Fitting a helical minibinder to an oomycete C2 domain

The surface of this target, a C2 domain-containing protein from Oomycota, mixes nonpolar side chains on its strands with charged ones in the neighbouring loops. A binder has to cover some of that surface, and every polar group it covers gives up contact with water. The chemical problem is which side chain to offer at each spot.

Target sequence: MAKGKFLVRVVLFRCSDLLAADLDVVGGKSDPYVVFSIGSATKKSSVVTNSLNPQWAPPEKFEFEVADWESEFIVVHVYDYDRFSHDDLIGSAVIPLALYTGARHCELYSYPLVLPDDLSGPGAPRSDIFLQVTLTTKDGRAVEADY

Starting binder, 69 residues: SKKEKLEKIIEMIREAENYSDEEIAELVKGLSKKMIRIVIKAVELFEELRGKNPFLKHFREYLKEKLKQ

All structures and binding changes here are computed by a model that assesses each variant's interface, and none is measured. Each design makes one or two substitutions in the baseline, the best binder so far, and is compared with it. Residues belong to the binder unless marked as the target's.

Design 1. What does K3R, at the start of the first helix, do to binding? Prediction: the substitution is neutral. K3 lies against target L99 and T101 and hydrogen-bonds to the side chain and backbone of the latter. R3 bonds to the backbone of both residues, but also brings its positive charge close to target R104. The new bond and the repulsion may offset each other. The starting binder remains the baseline.

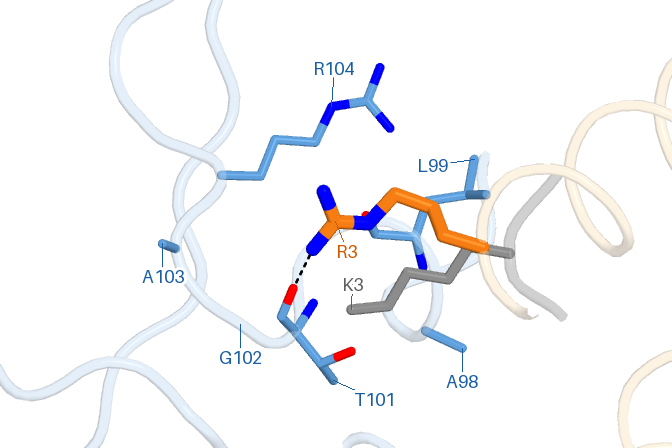
K3R near target L99, T101 and R104, with the old side chain gray, the new one orange and target residues blue. The close-ups each come from a single predicted structure, whose polar contacts are dashed; the text follows the consensus of the predictions, so the two can differ.

Design 2. What happens when K3R is paired with L67E in the last helix? Prediction: computed binding stays about level. R3 makes the same backbone bonds, again near target R104. Neither leucine nor glutamate at position 67 has a steady contact with the target, which probably explains why so large a chemical change matters so little. Neither substitution is kept.

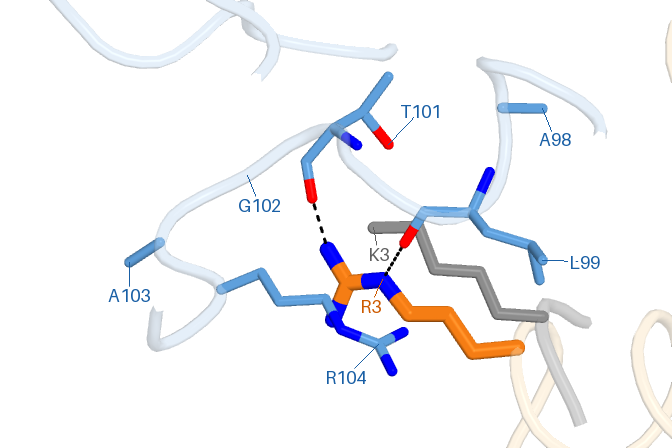
K3R beside target L99, T101 and R104.

Design 3. How does A42Y, in the third helix, fare? Prediction: there is no clear gain or loss. A42 touches only target F73, while the tyrosine ring also reaches target V94 and P96. Its neighbours give ground, however, with L45 losing target V75 and F46 losing target V94. The ring seems to redistribute the packing more than it adds to it, and the baseline stands.

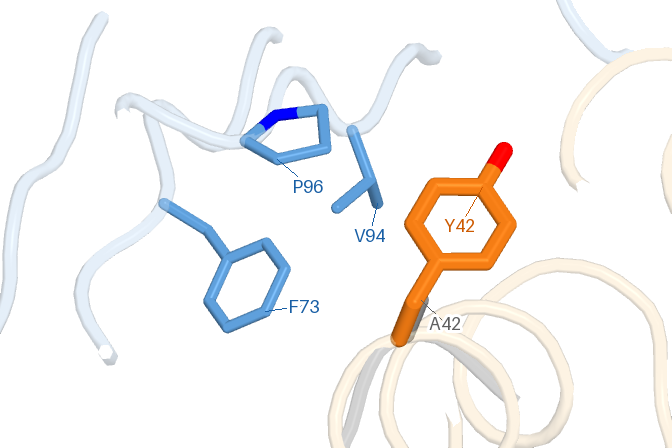
A42Y with target F73, V94 and P96.

Design 4. What follows from K3E and L45E, a glutamate in each of the first and third helices? Prediction: computed binding goes down. E3 keeps a hydrogen bond to target T101 and lies against target R104, an opposite charge. L45 covers the nonpolar target residues F73, V75 and V94, whereas E45 loses target V75 and brings a carboxylate to the other two. Taking that charge out of water is a plausible cost, although the pair cannot be separated here. Both are discarded.

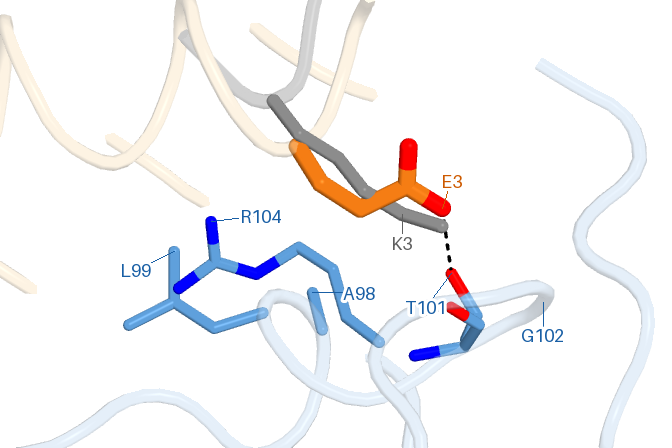
K3E near target L99, T101 and R104.

Design 5. What is the effect of L6I, in the first helix? Prediction: the substitution is deleterious. L6 spans target P96 and L99, but I6 retains only the leucine contact. The two side chains are isomers, so the cause is likely to be shape: isoleucine branches next to the backbone and carries less bulk at its tip. L6 stays.

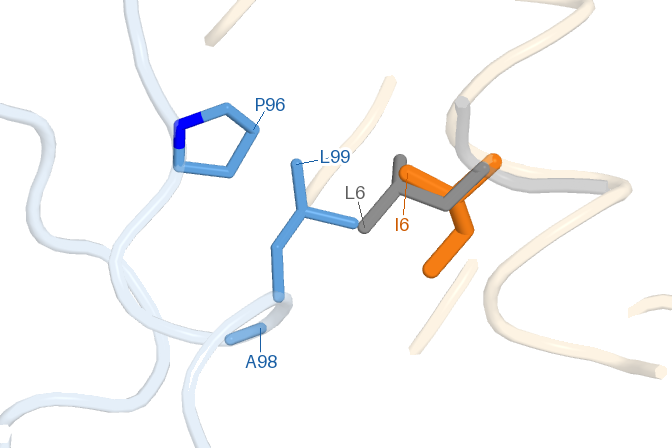
L6I beside target P96, A98 and L99.

Design 6. What about L45D, in the third helix? Prediction: the loss is large. The model can no longer place the binder with confidence, so there are no new contacts to interpret. Aspartate is short and charged, a poor replacement for the leucine covering target F73, V75 and V94. Together with design 4, this suggests that the patch tolerates acids badly. The baseline is unchanged.

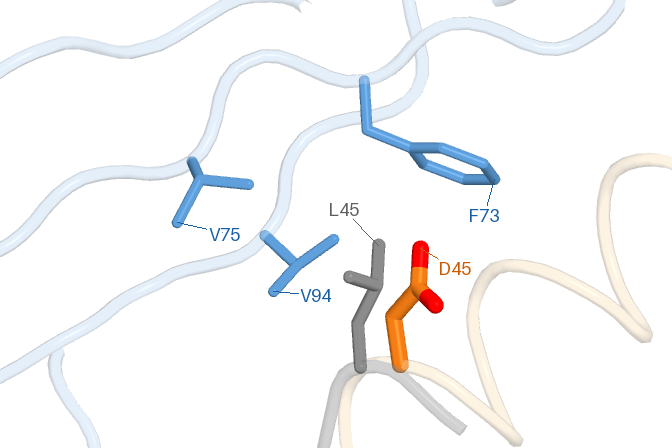
L45D and target F73, V75 and V94.

Design 7. How do K2I and E15Q, at opposite ends of the first helix, change things? Prediction: the pair is neutral. K2 rests against target Y147 and hydrogen-bonds to its backbone. I2 keeps the nonpolar contact without the bond, and position 15 has no lasting target contact in either form. That bond at the target's chain end appears dispensable. Neither change is carried forward.

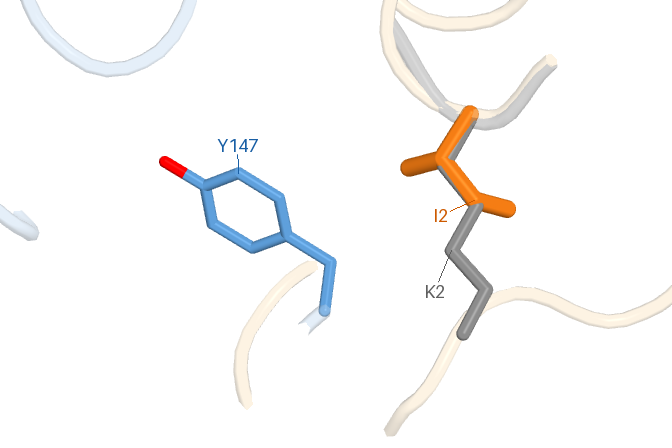
K2I next to target Y147.

Design 8. What does K41H do in the third helix? Prediction: computed binding falls. K41 lies against target F73, and H41 keeps that contact while adding a hydrogen bond to the backbone of target S71. The contacts do not explain the loss, though lysine's flexible chain or its charge may matter. K41 is retained.

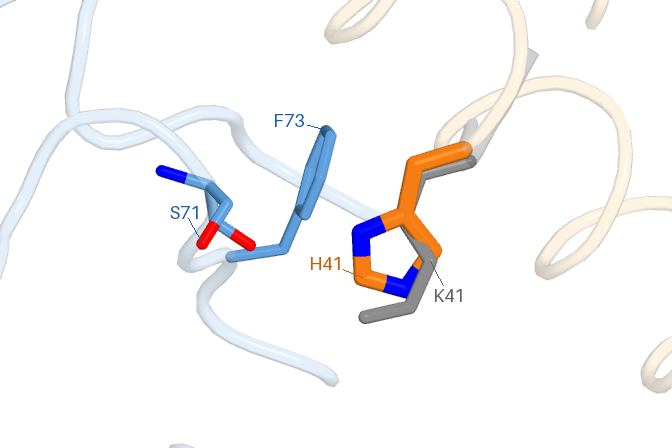
K41H with target S71 and F73.

Design 9. What comes of I38V and L49M, both in the third helix? Prediction: computed binding is essentially unchanged. The smaller V38 keeps target F73 and trades target E70 for S71. L49 touches only target S92, while the longer M49 also reaches target H77, V94 and V114. R50 gains a salt bridge to target D117 as well. Either the added contacts are worth little or the substitutions offset each other, and both are set aside.

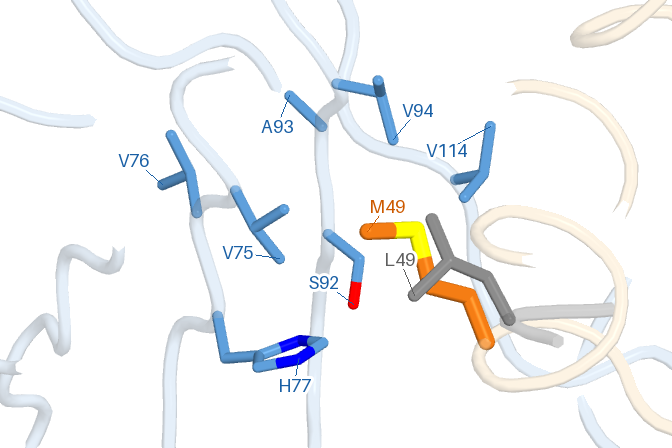
L49M among target H77, S92, V94 and V114.

Design 10. How does the binder respond to I10R, midway along the first helix? Prediction: computed binding drops sharply. No reliable binding arrangement emerges for this variant. I10 sits against the nonpolar ring of target P96, and a long, charged arginine probably finds neither enough room nor enough water there. The baseline keeps its isoleucine.

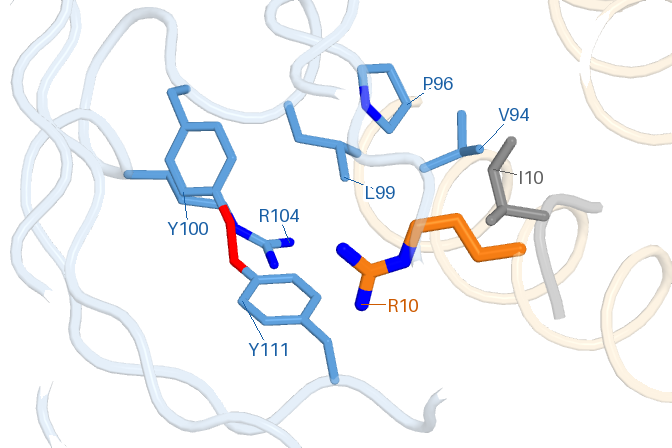
I10R, overlaid on the baseline's pose, near target V94, P96, L99 and R104.

Design 11. What results from K2Y in the first helix with L45V in the third? Prediction: the combination is neutral. Y2 stays against target Y147, and its hydrogen bonds go to target T101 and the backbone of target A98. V45 keeps target V94 but lets go of target F73 and V75. The tyrosine may be compensating, yet the contrast with the acids suggests that being nonpolar matters more than size at position 45. The baseline holds.

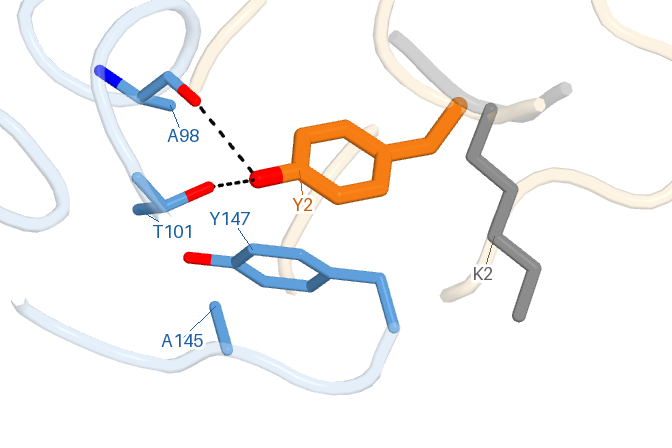
K2Y near target A98, T101 and Y147.

Design 12. What does L49I do, late in the third helix? Prediction: computed binding goes up. Both side chains touch target S92, so the visible difference is next door, where R50 now lies against target D117 and forms a salt bridge and a backbone-to-backbone hydrogen bond with it. Isoleucine's shape may settle this end of the helix against the target. The salt bridge also appears in neutral design 9, so the fuller engagement is the likelier reason. L49I enters the baseline.

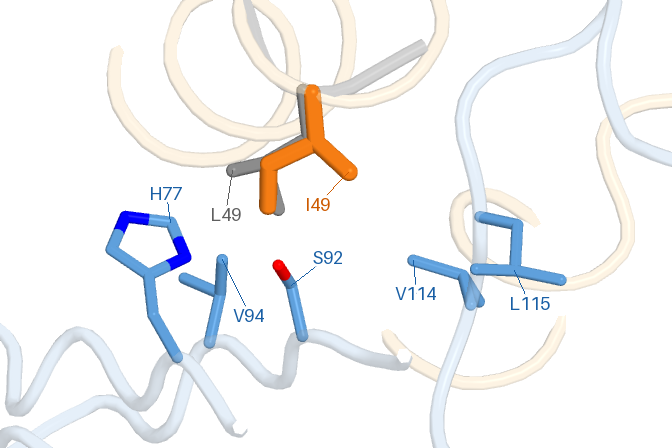
L49I with target H77, S92, V94 and V114.

Design 13. What happens with K3R in the first helix and F46M in the third? Prediction: the pair is beneficial. R3 gives up the lysine's hydrogen bonds and only grazes target L99, R104 and E107. M46 covers target V94 and V114, as F46 does, and L6 picks up target A98. A flexible methionine may fit the valines better than a rigid ring. K3R is neutral on the starting binder, but F46M is never tested alone, so the gain belongs to the pair. Both join L49I in the baseline.

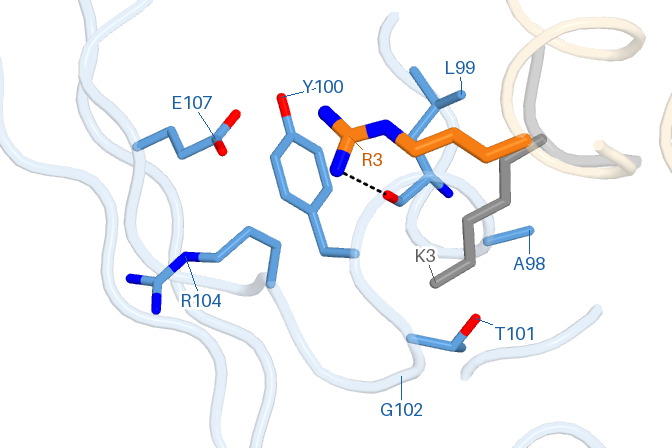
K3R near target L99, R104 and E107.

Design 14. How do K2Y and R14F, both in the first helix, perform? Prediction: together they bring a loss. Y2 lies against target Y147, as K2 does. R14 stretches across target P112 and V114, while F14 touches only the proline. Arginine's long stem can make nonpolar contacts while its charge stays in water, and a ring may lack that reach. Either substitution could contribute, and neither is kept.

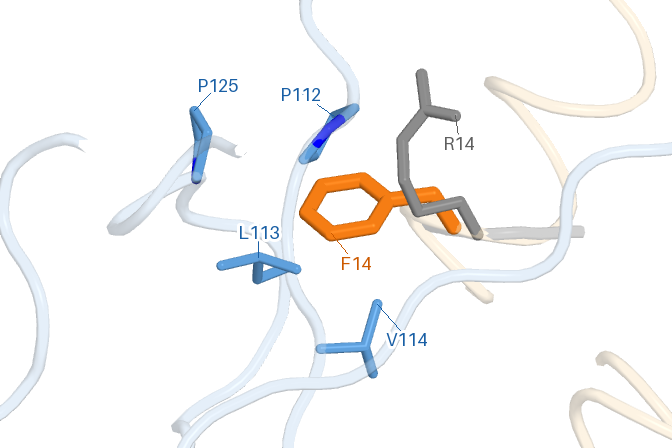
R14F beside target P112 and V114.

Design 15. What is the effect of K68A, at the end of the last helix? Prediction: computed binding holds steady. Neither lysine nor alanine maintains contact with the target. As with position 67, this end of the binder appears to have little influence on the interface. The baseline stays as it is.

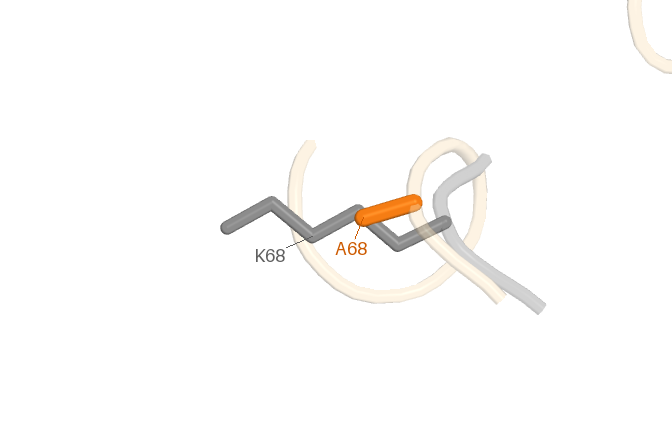
K68A, with no target residue close enough to be drawn.

Design 16. What follows from M46E and R50S in the third helix? Prediction: the pair is strongly deleterious. E46 hydrogen-bonds to target S92, but places a charge against target V94 and V114. S50 keeps the backbone bond to target D117 while losing the salt bridge and side-chain packing. Burying an acid and removing an ion pair could each be costly, and their shares are unknown. M46 and R50 remain.

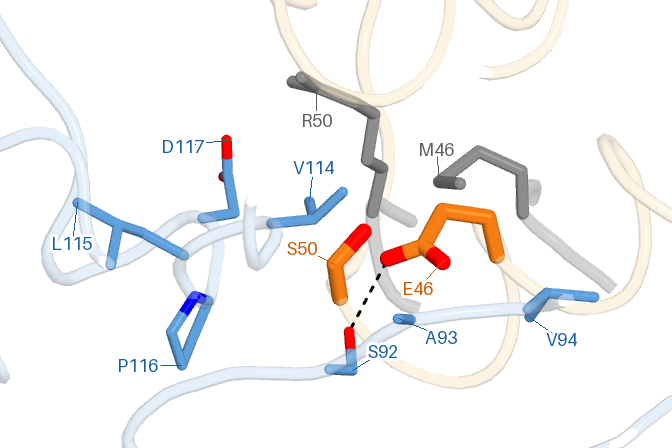
M46E and R50S with target S92, V94, V114 and D117.

Design 17. What do R14T in the first helix and K52I in the loop after the third helix do? Prediction: computed binding declines. The short T14 keeps target P112 and loses target V114, while position 52 only brushes target D117 with either residue. The echo of design 14 suggests that arginine's length is useful, although neither design changes R14 alone. Both substitutions are dropped.

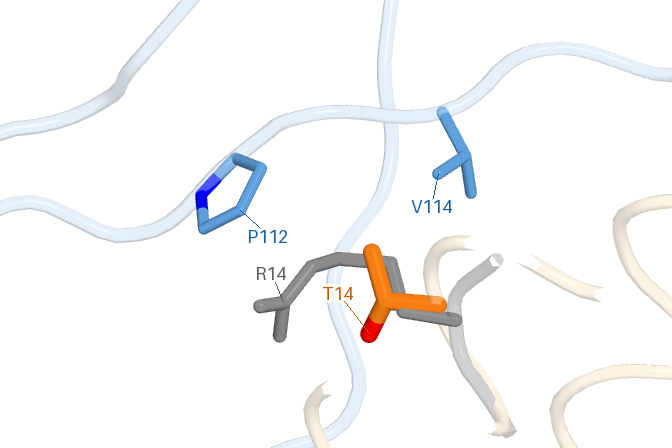
R14T next to target P112 and V114.

Design 18. How does L6I fare on the current baseline? Prediction: it is deleterious. Here L6 touches target A98 and L99, and I6 holds only the latter. As in design 5, isoleucine loses a neighbouring contact that leucine makes, which supports an explanation based on shape. L6 is retained.

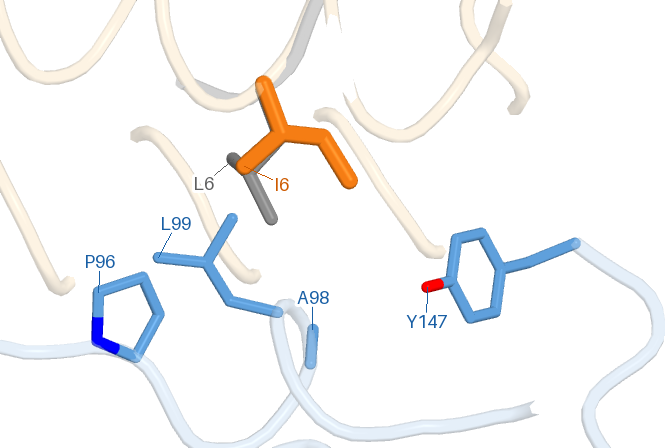
L6I near target P96, A98, L99 and Y147.

The best binder overall is design 13, which carries K3R, F46M and L49I. Its interface is modelled with confidence, and its predicted binding is far better than that of the starting binder.

Final sequence: SKREKLEKIIEMIREAENYSDEEIAELVKGLSKKMIRIVIKAVELMEEIRGKNPFLKHFREYLKEKLKQ

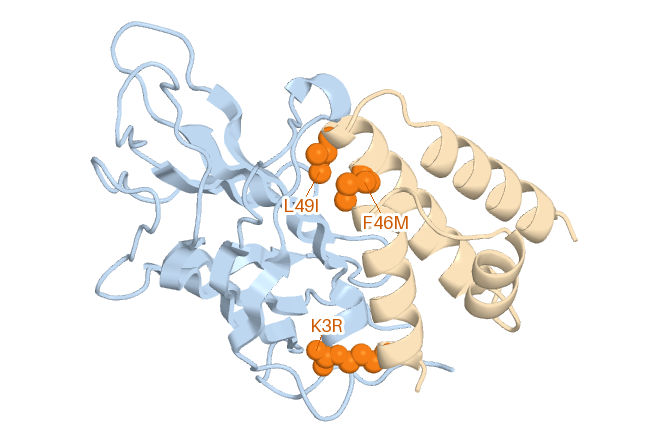
The final complex, with the target pale blue, the binder pale orange and the side chains that differ from the start as orange spheres.

For this target, the predictions favor a nonpolar face built from two helices. The first offers leucine at position 6 to target A98 and L99, and isoleucine at 10 to target P96. The third covers target F73, V75, V94 and V114 with nonpolar residues at 45 and 46. Leucine suits 45, and methionine at 46 is favored in combination with R3. Isoleucine at 49, beside target S92, is preferred to leucine.

Around that face, the predictions favor long, positively charged side chains: K41 along target F73, probably R14 across target P112 and V114, and R50 paired with target D117. K34 also forms a salt bridge with target E70, though it is untested. Positions 2, 3 and 42 accept some variation, and 15, 67 and 68 lie off the interface.

The predictions argue against charge in the nonpolar face, most clearly at 10 and 45 and probably at 46, and against isoleucine at 6 or histidine at 41. Extra contacts alone do not ensure a predicted gain, so each side chain's shape and charge must be weighed against the surface it covers.